Scientist: The surface this nanobody covers, on a thioredoxin domain-containing protein from Plasmodium falciparum, is made of strands, the end of a helix and nearby loops.

The target sequence is: MKCYEMINMIHINIYLEQSIYIELKNTGSLNQVFSSTQNSSIVIKFGAVWCKPCNKIKEYFKNQLNYYYVTLVDIDVDIHPKLNDQHNIKALPTFEFYFNLNNEWVLVHTVEGANQNDIEKAFQKYCLEKAK

The starting binder is: EVQLVESGGGQVETGGSLRLSCQASGSTDDILVLAWFRQRPGKEREFVATILVESGSTTYGSSVKGRFTISRDNAKSTVYLQMNSLKPEDTAVYYCYARGPRLRSWGQGTQVTVSS

Predicted starting complex, target first:
Amino acid sequence: MKCYEMINMIHINIYLEQSIYIELKNTGSLNQVFSSTQNSSIVIKFGAVWCKPCNKIKEYFKNQLNYYYVTLVDIDVDIHPKLNDQHNIKALPTFEFYFNLNNEWVLVHTVEGANQNDIEKAFQKYCLEKAK
Amino acid sequence: EVQLVESGGGQVETGGSLRLSCQASGSTDDILVLAWFRQRPGKEREFVATILVESGSTTYGSSVKGRFTISRDNAKSTVYLQMNSLKPEDTAVYYCYARGPRLRSWGQGTQVTVSS
């Protein structure tokens, strides 16, 4: 079995929307998160332990799993300074919203700052809401 | 539900140009992202280009960047792919794709053939 055939079979056979929270560890790879995620949406929060607005919004961010099928990724910019540079993060917290377009992940929206109203509107627009 | 109909495919010589069109109908307000994909002979369907409906921001696959341009008619539910400097390896069936949180819709495809 060729590698790409195995990957295609896995993607075809795993069509499940889930609610997942990932705190990206020092040894973790964001590319691996993207390649292994079966959800239609990923939301990445960039923050830091010294960032008071990041800490205040963290529980709200995690609580979105109660309402949306989404993979949430929590990234500490001091643990992952290369990702901070690669994503051109200018403010903390920053939230990036991604769609999976047939195995292509596309950044569709960014919210800078801990503005809960803006973040909530973005979840409502870009993430699949769970049935009530 | 959204229906997508592609047009504008055909035969063209290497170095030539074609413009593909995709007309969306139905629940078009549900569309957040429009995209083009293609399937080359014996290959898997691959990403070509995207356009975000609200911002107009675009993204391109590396093999087409600089040669292809995705655009959208503001007054119509139509997305375009302008293909310049065509090469034989661009020969494929081109598919329009519409995406939203509850929407995944493909067109039927249009054949593009680039001759030597």

Numbering runs sequentially along each chain, without an antibody scheme. How are mutations in the binder judged?

Colleague: Every effect rests on how a structure prediction rates the interface, so structures and outcomes alike are computed, not measured. Each variant is made from the current lead and compared with it.

Scientist: What does R104→D do? This CDR3 arginine hydrogen-bonds to target Y15 and S40, lies against Y15 and forms a salt bridge with E17.

Colleague: It is predicted to improve binding and becomes the current lead. Aspartate makes no lasting contact, so the contacts don't explain the gain.

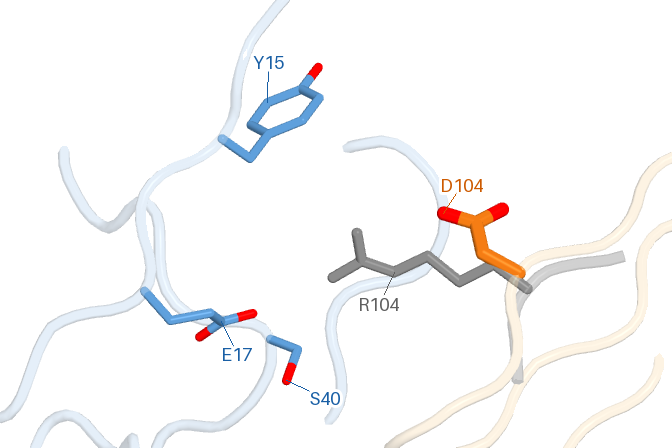
R104→D near target Y15, E17 and S40, with the old side chain gray, the new one orange and target residues blue. These views use one predicted model apiece and draw its polar contacts as dashes; the text counts only contacts that most of the models share.

Scientist: And V33→I in CDR1, where valine rests on target F99 and L101?

Colleague: Predicted affinity falls sharply. Isoleucine touches target L101 and V108, while binder F37, R99 and W106 lose contacts with target L101, N100 and N102, respectively. One extra carbon may be enough to disturb the surrounding fit.

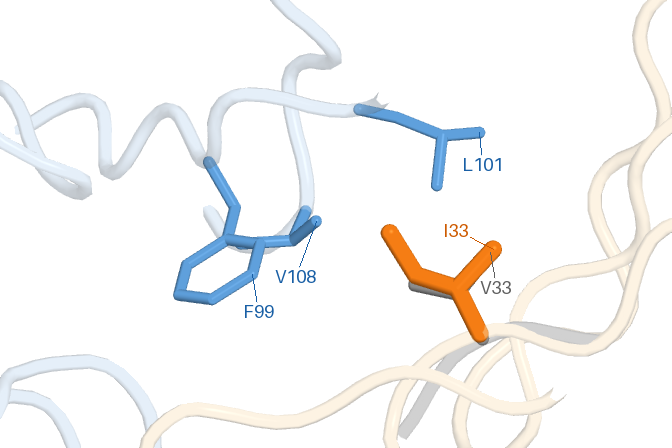
V33→I with target F99, L101 and V108, the old binder laid onto the new pose.

Scientist: Take Y97→W/P101→D/R102→Y in CDR3. Tyrosine meets target L101, proline meets F99 and Y126 through L128, and arginine meets L128.

Colleague: Together they are predicted to impair binding severely. The binder can't be placed reliably. Added bulk or a charge beside nonpolar residues could be responsible, but no single mutation can be blamed.

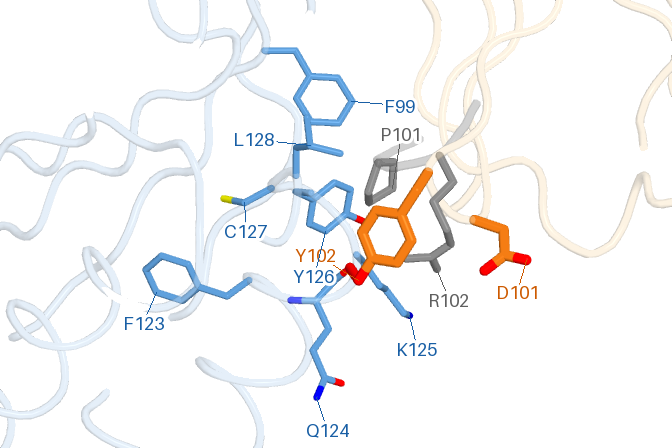
R102→Y and P101→D beside target F99 and F123 through L128.

Scientist: What about L32→S? That CDR1 leucine leans on target K125 and Y126.

Colleague: Predicted affinity falls. Serine touches target F99 and Y126 but not K125, and a small polar group probably covers this patch less well than leucine.

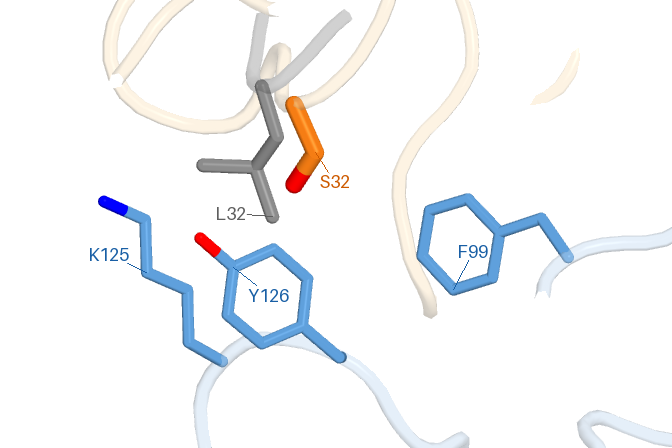
L32→S with target F99, K125 and Y126.

Scientist: How does L52→I/E54→D/L103→F fare? In CDR2, leucine touches target V108 and glutamate pairs with K125. Binder L103, in CDR3, has no regular partner.

Colleague: Predicted affinity rises, and all three enter the current lead. I52 still meets target V108, D54 keeps the salt bridge and adds a hydrogen bond to target Y126, and F103 stays unengaged. Binder T50 gains target V106 and R99 bonds to the backbone of target S40, while binder P101 loosens from target F99, Y126 and C127. The shorter acid may suit its two partners, though its share isn't isolated.

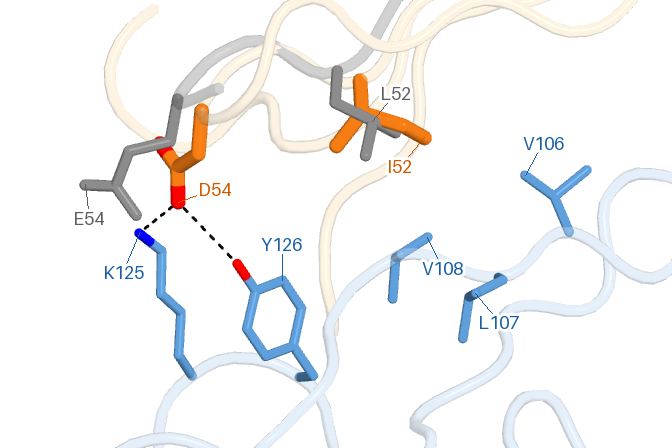
L52→I and E54→D near target V106 through V108, K125 and Y126.

Scientist: Suppose we take Y97→H alone, changing the ring that lies on target L101?

Colleague: A large drop in predicted affinity follows, with no dependable pose. Histidine is smaller and more polar, so it is probably a poorer cover for leucine.

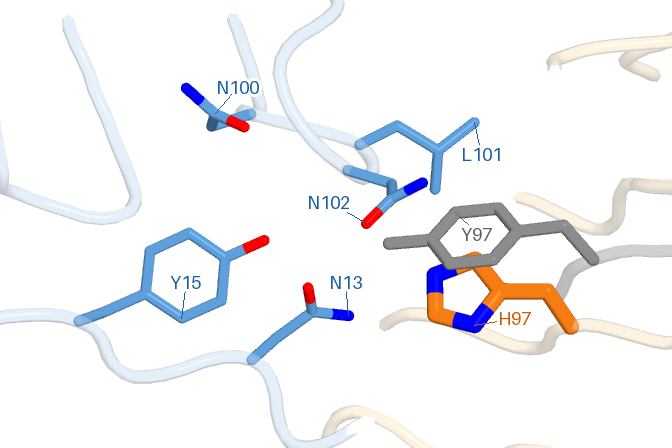
Y97→H among target N13, Y15 and N100 through N102.

Scientist: And D29→S, at a CDR1 position with no stable target contact?

Colleague: Predicted binding is essentially unchanged, so D29 stays. Serine finds no partner either, which probably explains the indifference.

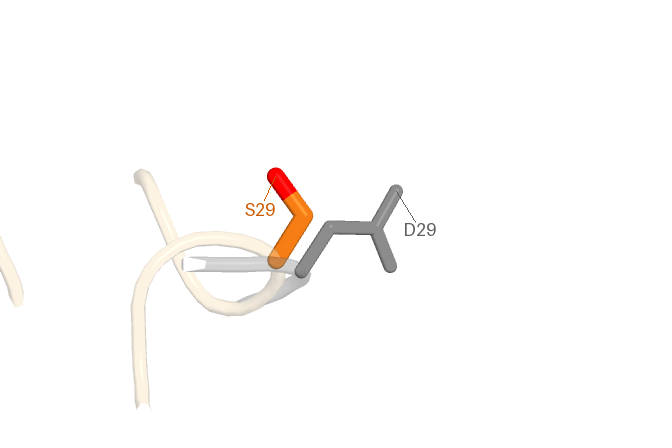
D29→S, with no target residue close enough to draw.

Scientist: What happens with I52→F, where isoleucine sits against target V108?

Colleague: It is predicted to impair binding greatly. No trustworthy arrangement emerges, and a plausible reason is that the rigid ring needs more room than this strand surface offers.

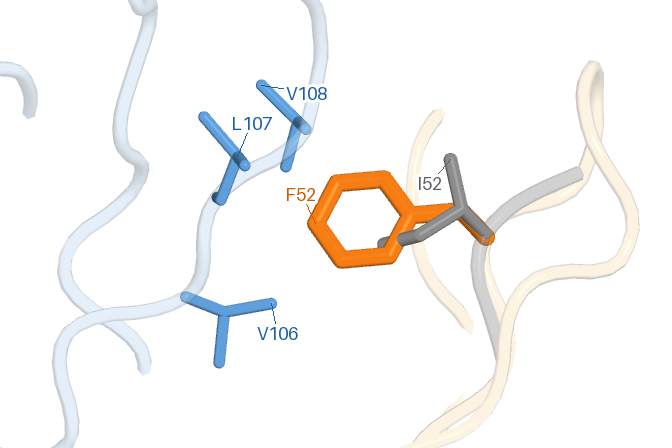
I52→F laid onto the earlier design's pose, beside target V106, L107 and V108.

Scientist: Binder D54 has its salt bridge to target K125 and hydrogen bond to Y126. What of D54→M?

Colleague: Predicted affinity falls steeply, and the binder's placement becomes uncertain. Methionine has no charge and accepts hydrogen bonds poorly, so it presumably replaces neither interaction.

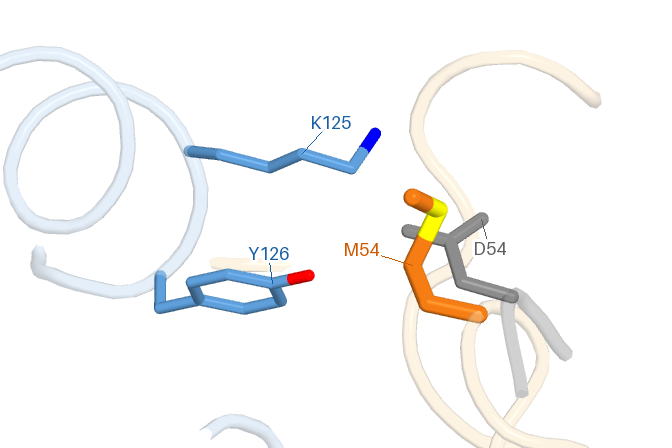
D54→M beside target K125 and Y126.

Scientist: Consider L32→I/D54→R/D104→N. Leucine now contacts target F99, K125 and Y126, D54 holds those last two, and D104 just grazes target Y15.

Colleague: This variant is predicted to impair binding heavily, leaving no reliable contacts to read. Arginine could be repelled by target K125, but the other mutations may contribute.

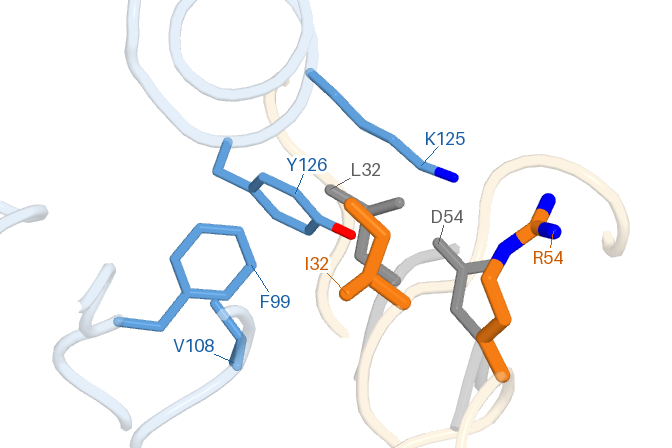
L32→I and D54→R with target F99, V108, K125 and Y126.

Scientist: What about P101→Q? At this stage the proline only brushes target K125 through L128.

Colleague: Predicted affinity rises, and Q101 joins the current lead. It hydrogen-bonds to the backbone of target Q124 and C127. Helix ends often leave backbone groups free, and a flexible amide seems able to reach them where proline's ring offers no hydrogen bond.

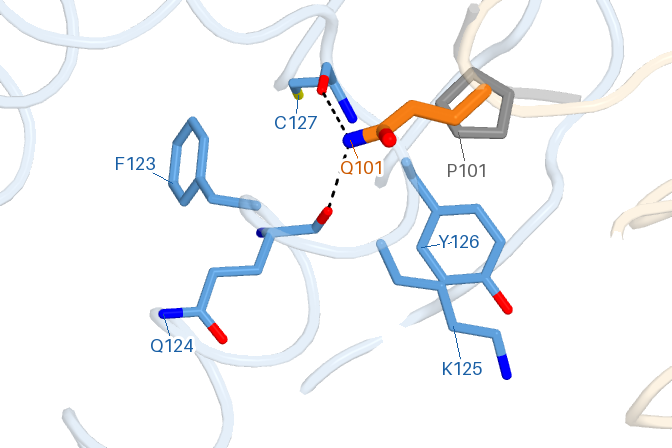
P101→Q alongside target F123 through C127.

Scientist: Then T50→V/Y97→L/Q101→Y? The CDR2 threonine touches target V106, tyrosine covers L101, and glutamine makes those backbone bonds.

Colleague: The predicted fall in affinity is large. V50 and L97 keep the same partners, while Y101 lies on target K125 and bonds to the backbone of E129. Losing glutamine's bonds may matter, but so may altered packing at the other two sites.

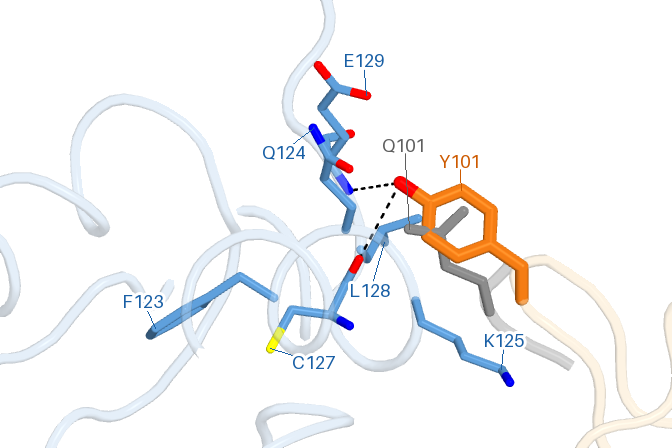
Q101→Y near target F123 through K125 and C127 through E129.

Scientist: How about S57→K, in CDR2, where serine has no persistent contact?

Colleague: Predicted affinity holds about level, and the current lead keeps serine. Lysine also fails to engage, suggesting that this position lies outside the interface.

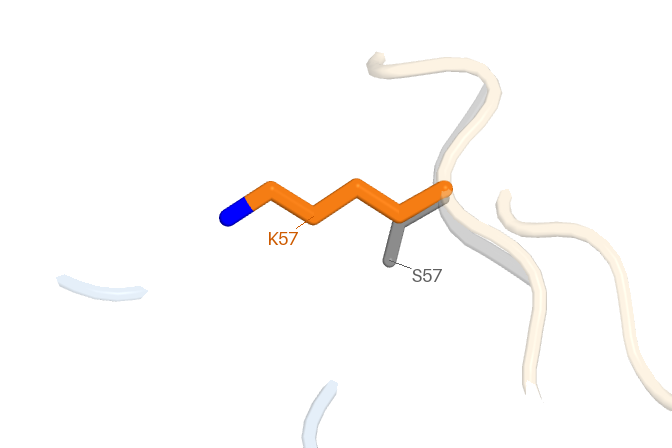
S57→K, with no target residue near enough to show.

Scientist: What comes of I52→H/Y97→E/R99→Y? The first two touch target V108 and L101, respectively. The CDR3 arginine lies across target F99 and L101 and bonds to the backbone of N100.

Colleague: They are predicted to impair binding strongly, and the complex has no well-defined geometry. Two nonpolar contacts receive more polar side chains while arginine is removed, and any of these changes could be costly.

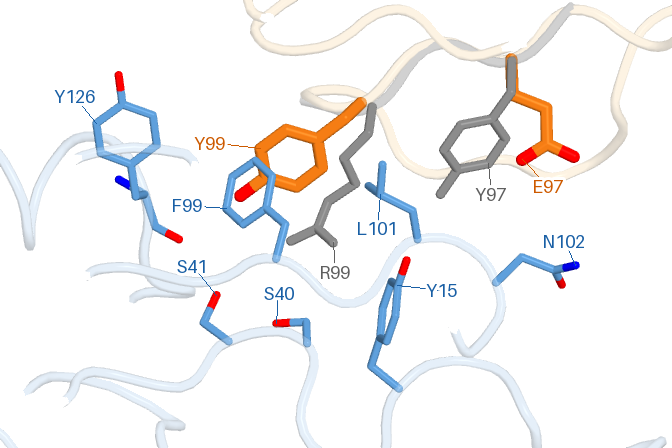
R99→Y and Y97→E laid onto the earlier design's pose, near target residues including S40, F99, L101 and N102.

Scientist: And R99→Q by itself, starting from those same arginine contacts?

Colleague: Predicted affinity falls a long way. The binder shifts, and glutamine retains only target L101. Arginine's length probably lets it pack and reach the backbone at once.

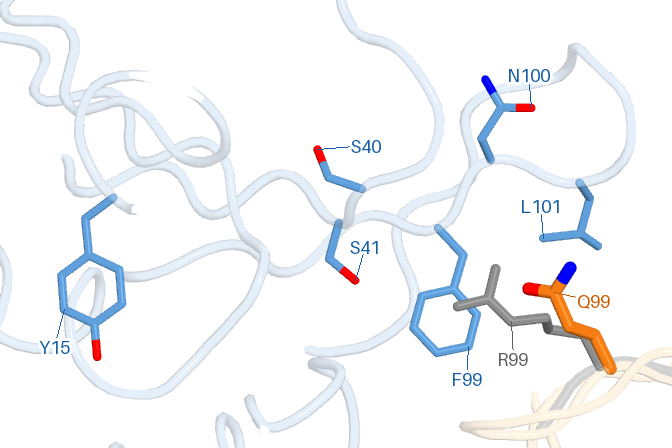
R99→Q with target Y15, S40, S41 and F99 through L101.

Scientist: What does T50→L do, where threonine meets target V106?

Colleague: It is predicted to impair binding severely. Leucine still touches V106, so the contacts alone don't explain it, though it may be too bulky for the space.

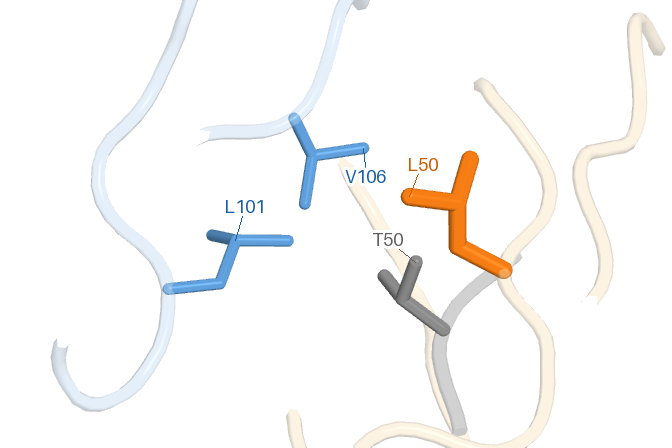
T50→L beside target L101 and V106.

Scientist: And I52→V, at the contact with target V108?

Colleague: There is little change in predicted binding, and I52 stays. Valine keeps that contact, so the site seems to accept a smaller branched side chain much more readily than phenylalanine.

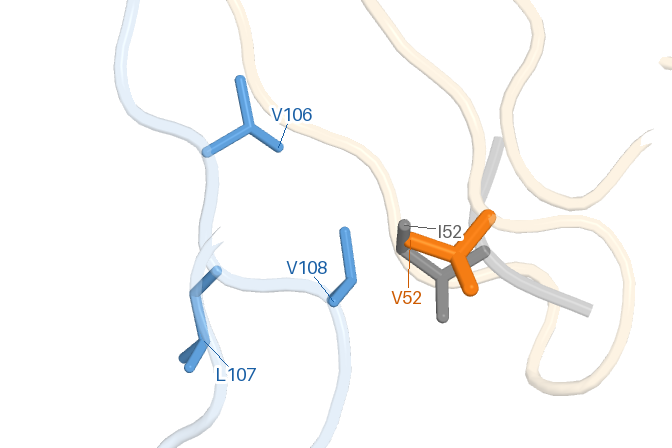
I52→V with target V106, L107 and V108.

Scientist: What about L32→V, with leucine resting on target F99, K125 and Y126?

Colleague: Predicted affinity falls. Valine keeps target F99 and Y126 but trades K125 for V108, and binder T50 loses target V106. Like serine, it may be too short to span the patch.

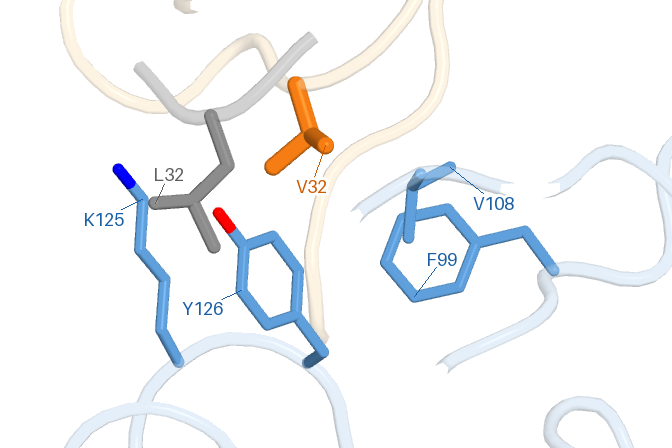
L32→V among target F99, V108, K125 and Y126.

Scientist: Which design comes out best overall?

Colleague: The one carrying L52→I/E54→D/P101→Q/L103→F/R104→D. Its predicted binding is far better than the starting design's, and its interface is modelled with confidence.

Its sequence is: EVQLVESGGGQVETGGSLRLSCQASGSTDDILVLAWFRQRPGKEREFVATIIVDSGSTTYGSSVKGRFTISRDNAKSTVYLQMNSLKPEDTAVYYCYARGQRFDSWGQGTQVTVSS

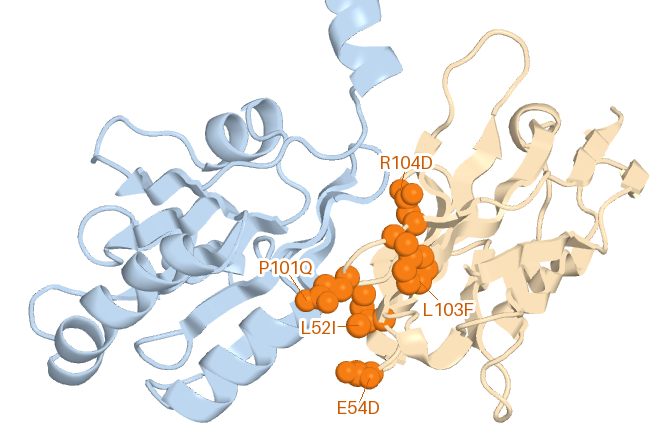
The whole final complex, with the target pale blue, the binder pale orange and side chains that differ from the start as orange spheres.

Scientist: So what does this target want from a binder?

Colleague: The predictions favor closely fitted cover for the target's nonpolar strand residues F99, L101, V106 and V108. On the binder, that means leucine at 32, valine at 33, threonine at 50, isoleucine or valine at 52 and tyrosine at 97, with arginine at 99 both packing and bonding to backbone. Framework F37, F47 and W106 add contacts around target L101, N102 and E104, though their importance is untested.

Around the helix end, the predictions favor polar partners: an acid at binder 54 for target K125 and Y126, and glutamine at 101 for the backbone of target Q124 and C127, with binder R102 reaching target L128 and E129. They disfavor extra bulk at binder 33, 50 and 52, shorter side chains at 32 and 99, histidine at 97 and loss of the acid at 54. They also prefer aspartate to arginine at binder 104, so a salt bridge is not automatically worth keeping.